Q: The target is the putative beta-lactamase-inhibitor-like PepSY-like domain-containing protein from Barnesiella: MKKILCSFMVLFAWVAMSSCDDDKRVDYQYLPAAIHQFVDNYFADVQVLKAEEEDDEPRYKLWLSNGFELKFYRDGGWQEVDGNLQVLPSALQIGILPGNLLTYTATQYPDAGIVEVSRYRWGYQIELNTAPVTEVKFNNDGEVTTTGGGR

The starting nanobody, numbered sequentially along its chain, is: EVQLVESGGRLVRTGGSLRLSCAASGRTSGVFVMGWFRQAPGKEREVVAAISVYLGFSWHADFVKGRFTISRDNAKNTVYLQMNSLKPEDTAVYYCAAFAFIGSMGLVKGYWGQGTQVTVSS

The predicted pose of the binder on its target:
């Protein structure tokens, strides 16, 4: 299985790509309960197609059948919700984002939807489906900030 | 469908005060933000202040901080803009806006009132 996947990747990708991700794959059923609760709360009719565990944070990555990708910290707290240009579900936006972040976004970008959000120690970063894509950063209080990397 | 009716715009002198009101009606259950925008002749529309329906959090543009205050009466689905220390530069048509999620998909739709004229004389 692992060698077959690597052979296909060489056919469609750069020859120098030697990484096969089968050793990162984990069984979703054994992930922390908080991750299951998150998926059940916000993606109830959506299947988890694949789960991986990394050595570093964010520890877990999920691929969902609706095209969403999720990342979680080791403790099961969410780190990233990536809609791959799909707007995030309304219940999720209300449930996990600061109210002032939602207020700012709705009033400053009234024709756009949030398609990705990442949580960091310093705050939040969102992506909006403008052309080109707009990124906005917020501190932990939900106020717009220019500080904070991608960490 | 959300319907918005503004009121309270009028002529006032520099330094005066004015309170705008906006009543929301219709299918308001999806509304999560209401706010005030303004447009002066020959200028683009700009956001003045906004308030979160869920948490009462409010935001004000820098050019009105300390002078204007947004507030909301949840029982009446009404937002207010208290405008103090008015300047001629505040002369504009003021619009109420409401932003609502459309179903569960997270798409947002903006609803707009017809506007109310505020004129500040020198």
């Amino acid at each position: 299985m692992k060698k077959i996947l690597c052979s296909f990747m060489v056919l469609f990708a750069w020859v120098a790509m030697s990484s096969c991700d089968d050793d990162k794959r984990v069984d979703y059923q054994y992930l922390p309960a908080a991750i299951h609760q998150f998926v059940d709360n916000y993606f109830a009719d959506v299947q988890v197609l694949k789960a991986e565990e990394e050595d570093d944070e964010p520890r877990y990555k999920l691929w969902l059948s609706n095209g969403f990708e999720l990342k979680f910290y080791r403790d099961g707290g969410w780190q990233e919700v990536d809609g791959n240009l799909q707007v995030l579900p309304s219940a999720l936006q209300i449930g996990i984002l600061p109210g002032n972040l939602l207020t700012y976004t709705a009033t400053q970008y009234p024709d756009a939807g949030i398609v990705e959000v990442s949580r960091y120690r310093w705050g939040y970063q969102i992506e909006l489906n403008t052309a080109p894509v707009t990124e906005v950063k917020f501190n932990n209080d939900g106020e717009v900030t220019t500080t904070g990397g991608g960490r | 469908e959300v319907q918005l009716v503004e009121s309270g715009g009028r002529l006032v002198r520099t330094g005066g005060s004015l309170r705008l009101s906006c009543a929301a009606s219709g299918r308001t259950s999806g509304v999560f933000v209401m706010g005030w925008f303004r447009q002066a002749p020959g200028k683009e529309r700009e956001v003045v202040a906004a308030i979160s329906v869920y948490l009462g959090f409010s935001w004000h543009a820098d050019f009105v901080k300390g002078r204007f205050t947004i507030s909301r009466d949840n029982a009446k689905n009404t937002v207010y803009l208290q405008m103090n220390s008015l300047k001629p530069e505040d002369t504009a048509v003021y619009y109420c806006a409401a932003f609502a999620f459309i179903g569960s998909m997270g798409l947002v739709k903006g609803y707009w009132g017809q506007g109310t004229q505020v004129t500040v004389s020198s």

Every structure and binding outcome here comes from prediction, not measurement.

The first candidate is Val33Trp + Ser104Phe. Val33 in the binder's CDR1 rests against target Thr103, and Ser104 in CDR3 shares a backbone-to-backbone hydrogen bond with target Ser90. What would you expect the pair to do to binding, if anything?

A: Probably weaken it greatly. No reliable bound arrangement emerges. Two bulky rings may crowd a close-fitting surface, though neither replacement can be blamed individually. The starting design remains the incumbent.

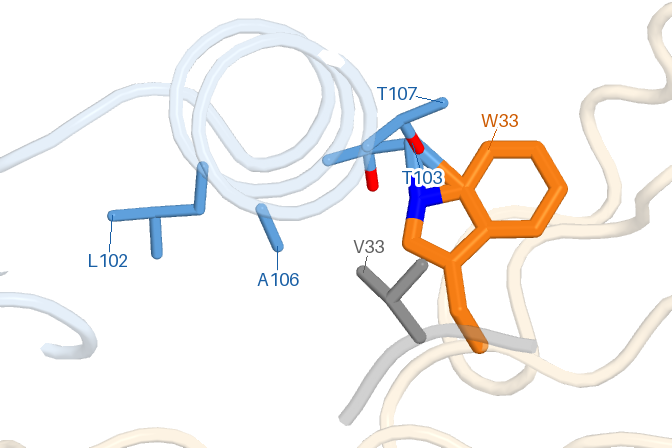
Val33Trp beside target Leu102, Thr103, Ala106 and Thr107, with the old side chain gray, the new one orange and target residues blue. Only one of the repeated predictions is pictured each time, with dashes for its possible hydrogen bonds; the text counts only contacts that most of the models share.

Q: Phe32 in CDR1 lies against Leu102 and Ala106 on a target helix. Can Phe32Met be regarded as beneficial?

A: No, it is predicted to be highly detrimental, and the binder's placement becomes uncertain. Methionine is also hydrophobic, so this patch probably needs the breadth and rigidity of a ring as well.

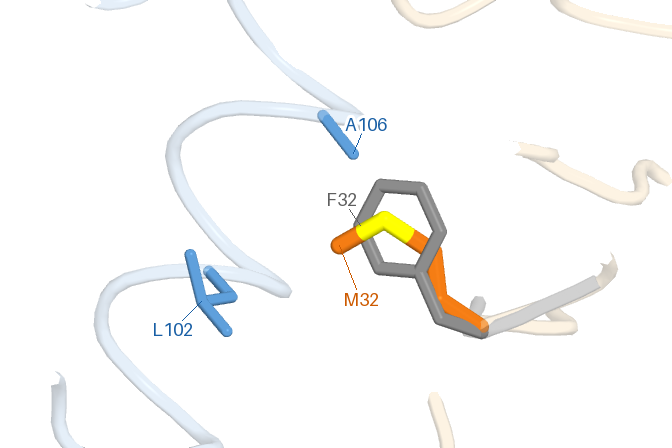
Phe32Met with target Leu102 and Ala106.

Q: Phe99 in CDR3 covers target Ala106 and Thr107. Judge the Phe99Tyr candidate: does binding drop?

A: Yes, predicted binding drops steeply, leaving no dependable complex to inspect. Tyrosine adds only a hydroxyl, which suggests that the ring tip has no spare room, or no partner to compensate for burying a polar group.

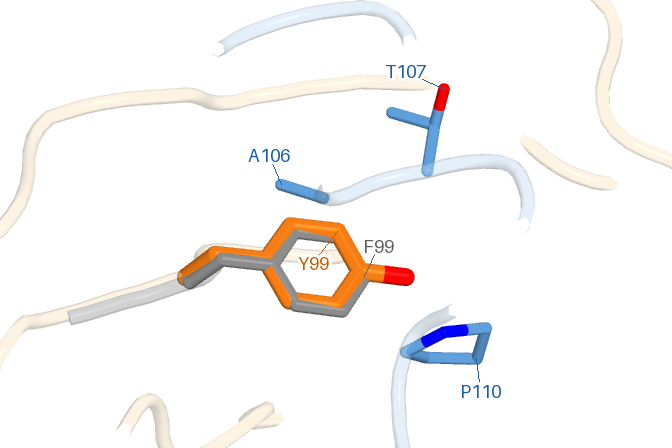
Phe99Tyr with target Ala106, Thr107 and Pro110.

Q: Gly103 in CDR3 hydrogen-bonds through its backbone to target Ser90. How would you summarise the consequence of Gly103Ser?

A: Reduced binding in the prediction, with no clear docking position. Glycine allows backbone angles that other residues find costly, so serine may distort the stretch of loop that meets the target. The incumbent is still the starting design.

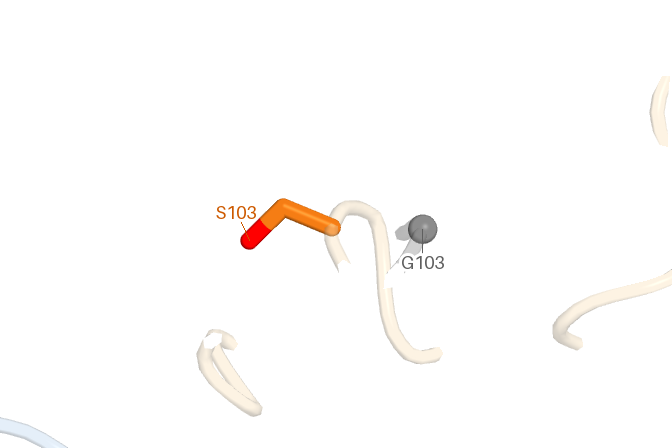
Gly103Ser, with no target residue near enough to draw.

Q: Met105 in CDR3 only grazes target Val87, Leu88, Pro89 and Ser90. What would you expect Met105Ser to do?

A: Probably strengthen binding, and this candidate becomes the incumbent. Serine brushes the same residues just as lightly, so the contacts do not explain the gain. Perhaps a small polar residue suits the loop better than a long hydrophobic one with little to bury itself against.

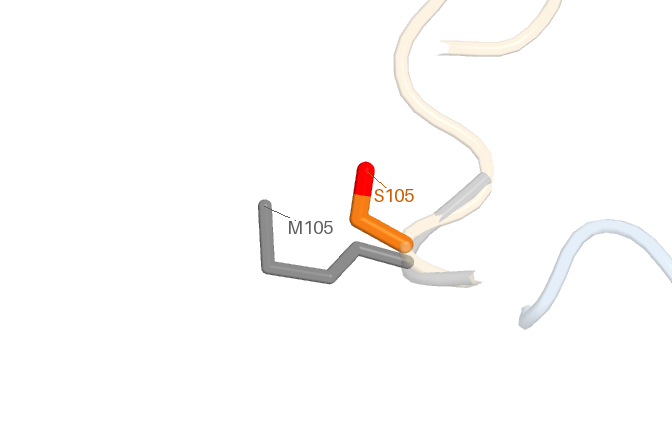
Met105Ser, with no target residue within drawing range.

Q: Gly110 in CDR3 has no steady contact with the target. Is Gly110Arg beneficial for engagement?

A: No, it is computed to be about neutral. The arginine reaches a target loop, lying against Pro110 and forming a salt bridge with Asp111. The cost of ordering and partly dehydrating a long charged side chain may offset those contacts. The incumbent keeps its glycine.

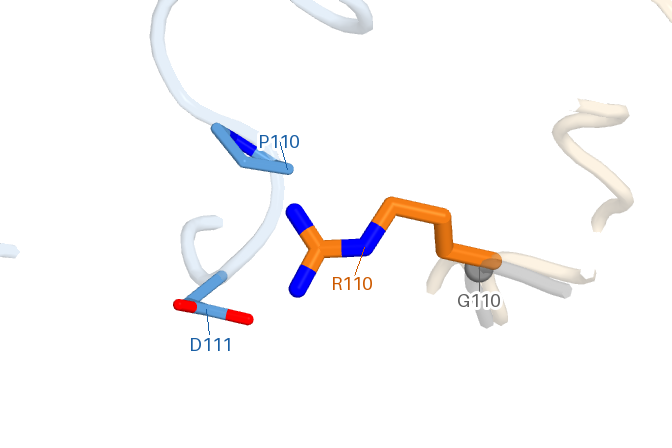
Gly110Arg with target Pro110 and Asp111.

Q: In the incumbent, Leu55 of CDR2 makes only glancing contact with target Gly99. Does binding drop with Leu55Asp?

A: No, predicted binding climbs. Asp55 hydrogen-bonds to the backbone of target Gly99, although binder Phe57 stops resting on that glycine. Backbone groups at the start of a helix often lack partners, which may make a carboxylate more suitable here than leucine. The replacement joins Met105Ser in the incumbent.

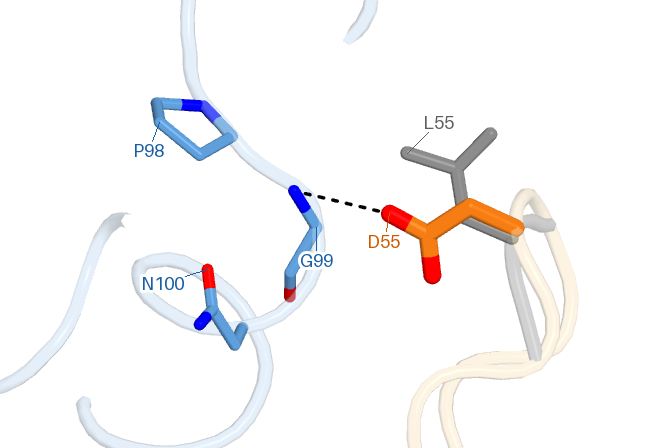
Leu55Asp with target Pro98, Gly99 and Asn100.

Q: Gly106 in CDR3 skims target Val87, Leu88, Pro89, Ser90 and Gln93. What is the binding consequence of Gly106Tyr?

A: Greatly reduced binding is expected, and the nanobody cannot be placed with confidence. The loop probably runs too close to the target to admit a large ring, or depends on glycine's flexibility. Gly106 stays.

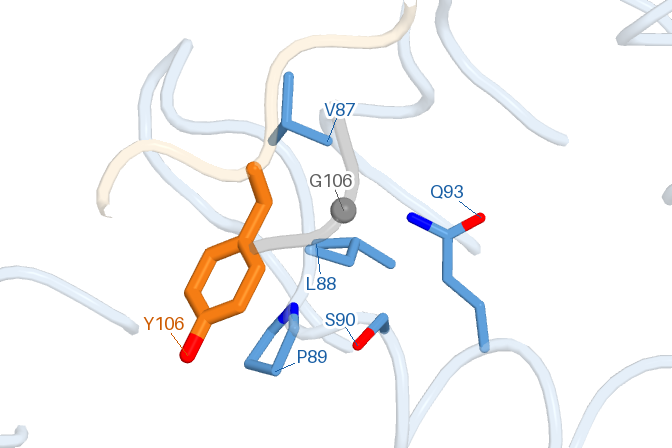
Gly106Tyr with target Val87, Leu88, Pro89, Ser90 and Gln93.

Q: With Asp55 now in the binder, its Gly110 still lacks a steady target partner. What would you expect from Gly110Arg in this setting?

A: Probably stronger binding, so it enters the incumbent. Arg110 again lies against target Pro110 and pairs with Asp111, while framework Phe37 loses its contact with target Thr107. Charge complementarity plausibly helps, but the same contacts bring no gain without Asp55, so they cannot be the whole explanation. A replacement's value can depend on the rest of the sequence.

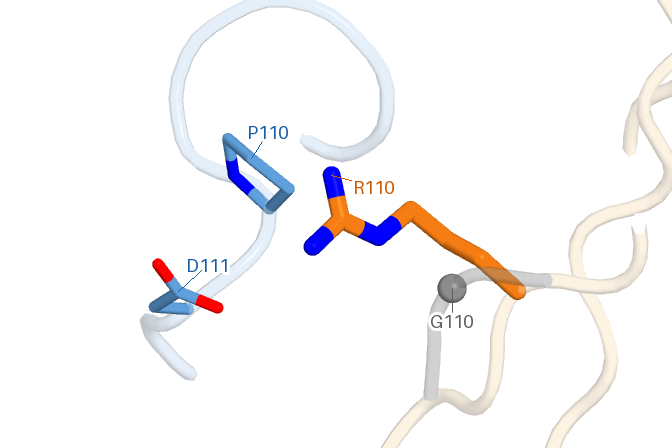
Gly110Arg shown alongside target Pro110 and Asp111.

Q: Tyr54 in CDR2 leans on target Ile94, and Phe101 in CDR3 sits against target Ser90, Gln93 and Ile94. Can Tyr54Met + Phe101Ala be regarded as beneficial?

A: No, the pair is predicted to be severely detrimental and yields no trustworthy complex. Removing both rings probably strips much of the cover from this target helix, though their separate shares are unknown. Neither replacement is kept.

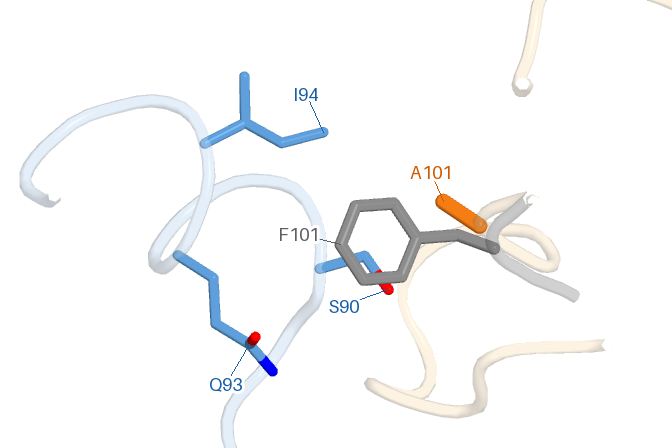
Phe101Ala with target Ser90, Gln93 and Ile94.

Q: Binder Phe32 still presses on target Leu102 and Ala106. Judge Phe32His: does binding drop?

A: Yes, it drops in the prediction. Histidine retains only faint contact with those two residues, probably because its smaller, more polar ring fits a hydrophobic patch poorly. Taken with methionine, this suggests that both shape and hydrophobicity matter, and Phe32 stays.

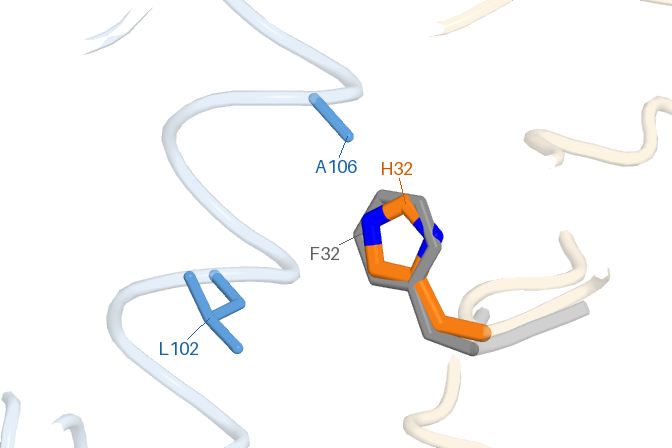
Phe32His with target Leu102 and Ala106.

Q: The incumbent's Ser105 just brushes target Ser90. How would you summarise Ser105Thr?

A: Essentially unaltered binding, as modelled. Threonine lightly touches target Val87, Leu88, Pro89 and Ser90 without settling firmly against any. Either small hydroxyl-bearing residue seems acceptable here, and the incumbent retains serine.

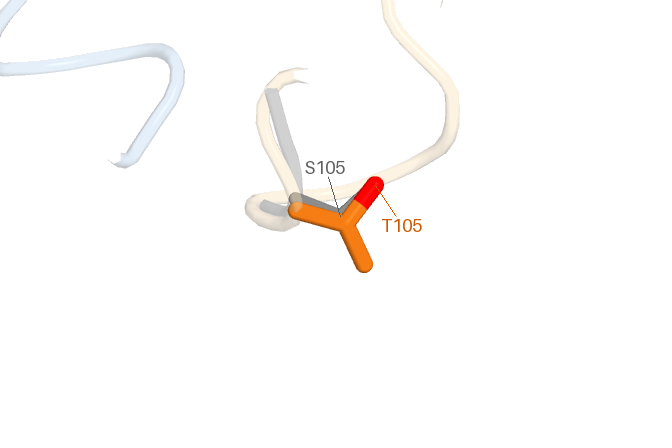
Ser105Thr, with no target residue close enough to show.

Q: Binder Phe101 lies across target Ser90, Gln93 and Ile94. What would you expect Phe101Gln to do, if anything?

A: Probably weaken binding greatly, and it is set aside. No convincing bound position is found. A flexible polar amide seems unable to substitute for the broad nonpolar face that phenylalanine presents to this helix.

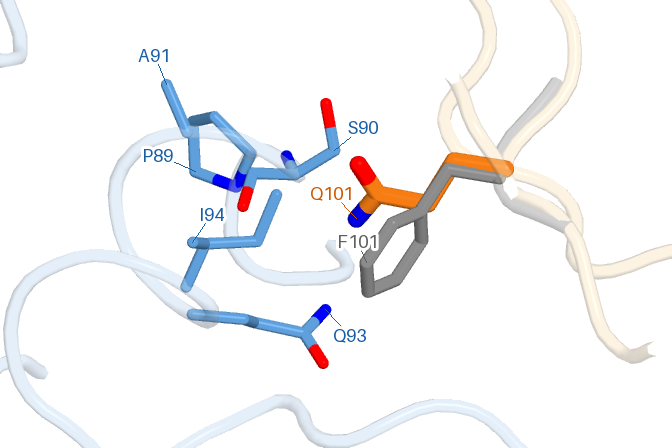
Phe101Gln laid onto the earlier design's pose, with target Pro89, Ser90, Ala91, Gln93 and Ile94.

Q: In CDR2, Ile51 scarcely reaches target Thr103, while Phe57 rests on target Asn100. Is Ile51Ser + Phe57Ser beneficial for engagement?

A: Yes, it is predicted to be beneficial, and both replacements enter the incumbent. Ser51 stays in slight contact with target Thr103, while Ser57 still rests on target Asn100 and adds a hydrogen bond to its backbone. That bond is a plausible source of the gain, but the two serines arrive together, so neither can take the credit alone.

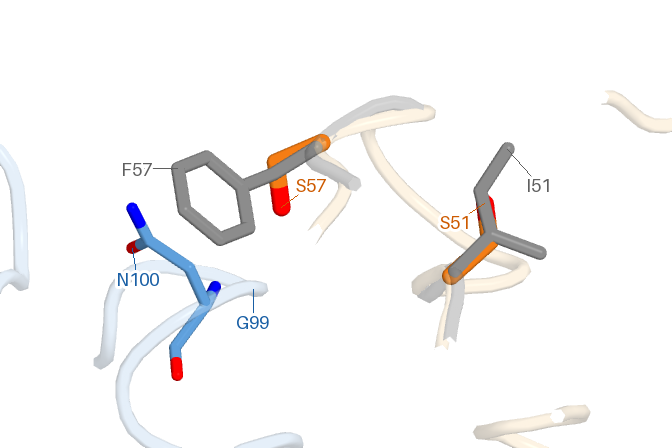
Ile51Ser + Phe57Ser with target Gly99 and Asn100.

Q: Also in CDR2, Ser52 sits against target Gly99 and Tyr54 against target Ile94. Does binding drop with Ser52Asn + Tyr54Phe?

A: No, computed binding holds about steady. Asn52 keeps the contact with target Gly99 and hydrogen-bonds to its backbone, and Phe54 still meets target Ile94. Meanwhile, binder Ser57 gains a hydrogen bond to target Asn100 but loses its close packing there. These changes may cancel out, especially as new hydrogen bonds often just replace ones made with water. The incumbent is unchanged.

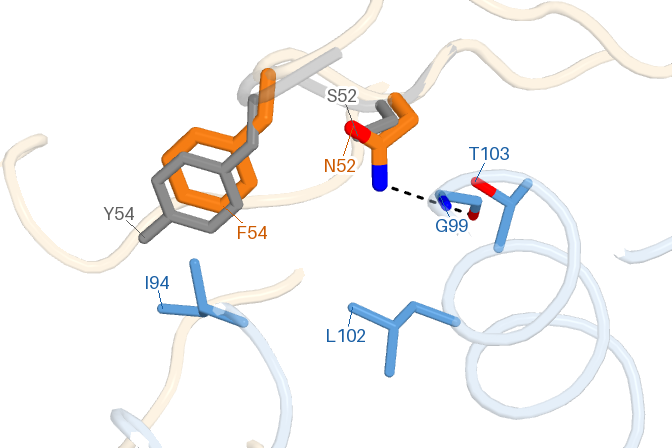
Ser52Asn + Tyr54Phe with target Ile94, Gly99, Leu102 and Thr103.

Q: Binder Phe101 continues to span target Ser90, Gln93 and Ile94. What is the binding consequence of Phe101Thr?

A: Sharply reduced binding is predicted. Threonine reaches only target Ser90, leaving Gln93 and Ile94, and a new hydrogen bond from the backbone of binder Gly106 to that serine does not compensate. As with glutamine, the likely cause is the loss of the large hydrophobic ring.

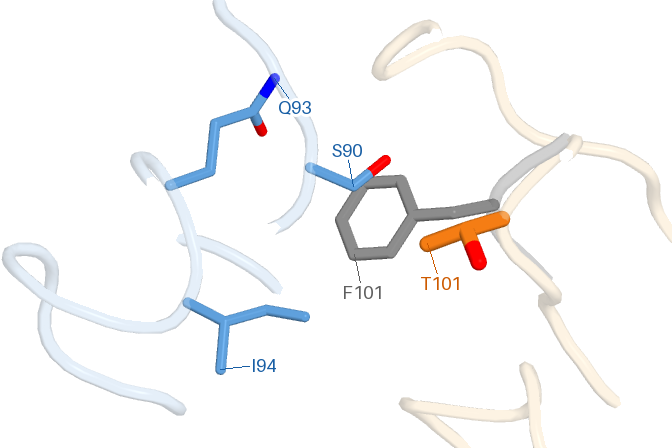
Phe101Thr with target Ser90, Gln93 and Ile94.

Q: Which design ranks best overall?

A: The incumbent carrying Ile51Ser + Leu55Asp + Phe57Ser + Met105Ser + Gly110Arg. It is predicted to bind far better than the start, and its interface is modelled with confidence.

Its sequence is: EVQLVESGGRLVRTGGSLRLSCAASGRTSGVFVMGWFRQAPGKEREVVAASSVYDGSSWHADFVKGRFTISRDNAKNTVYLQMNSLKPEDTAVYYCAAFAFIGSSGLVKRYWGQGTQVTVSS

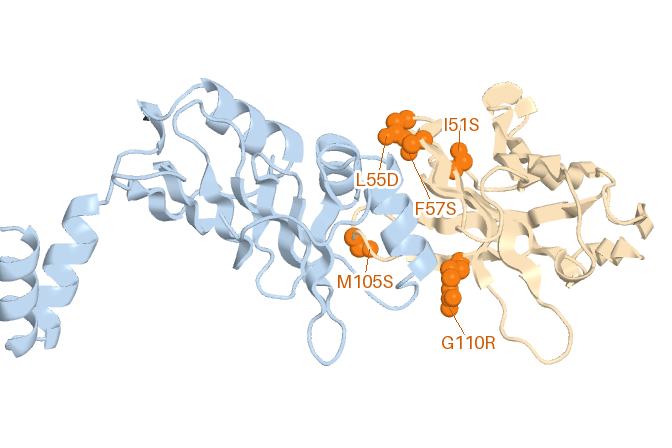
The whole final complex, with the target pale blue, the binder pale orange and side chains that differ from the start as orange spheres.

Q: What does this target want from a binder?

A: The predictions favor aromatic rings against its helices: binder Phe32 on target Leu102 and Ala106, Phe99 on target Ala106 and Thr107, and Phe101 on target Ser90, Gln93 and Ile94. Around them in the best design, binder Tyr54 meets target Ile94, Val33 meets target Thr103, and framework Phe37 and Val47 both meet target Thr107.

Elsewhere they favor polar side chains. Binder Asp55 and Ser57, the latter introduced together with Ser51, bond to the target backbone at Gly99 and Asn100. Binder Arg110 pairs with target Asp111, with a predicted benefit only once Asp55 is present. Where CDR3 passes target Ser90, small residues are favored: Gly103 and Ser104 for backbone hydrogen bonds, serine or threonine at 105, and glycine at 106.

The predictions argue against smaller or more polar substitutes for binder Phe32 and Phe101, a hydroxyl on Phe99, serine at 103, a large ring at 106, and bulky rings at 33 and 104 together.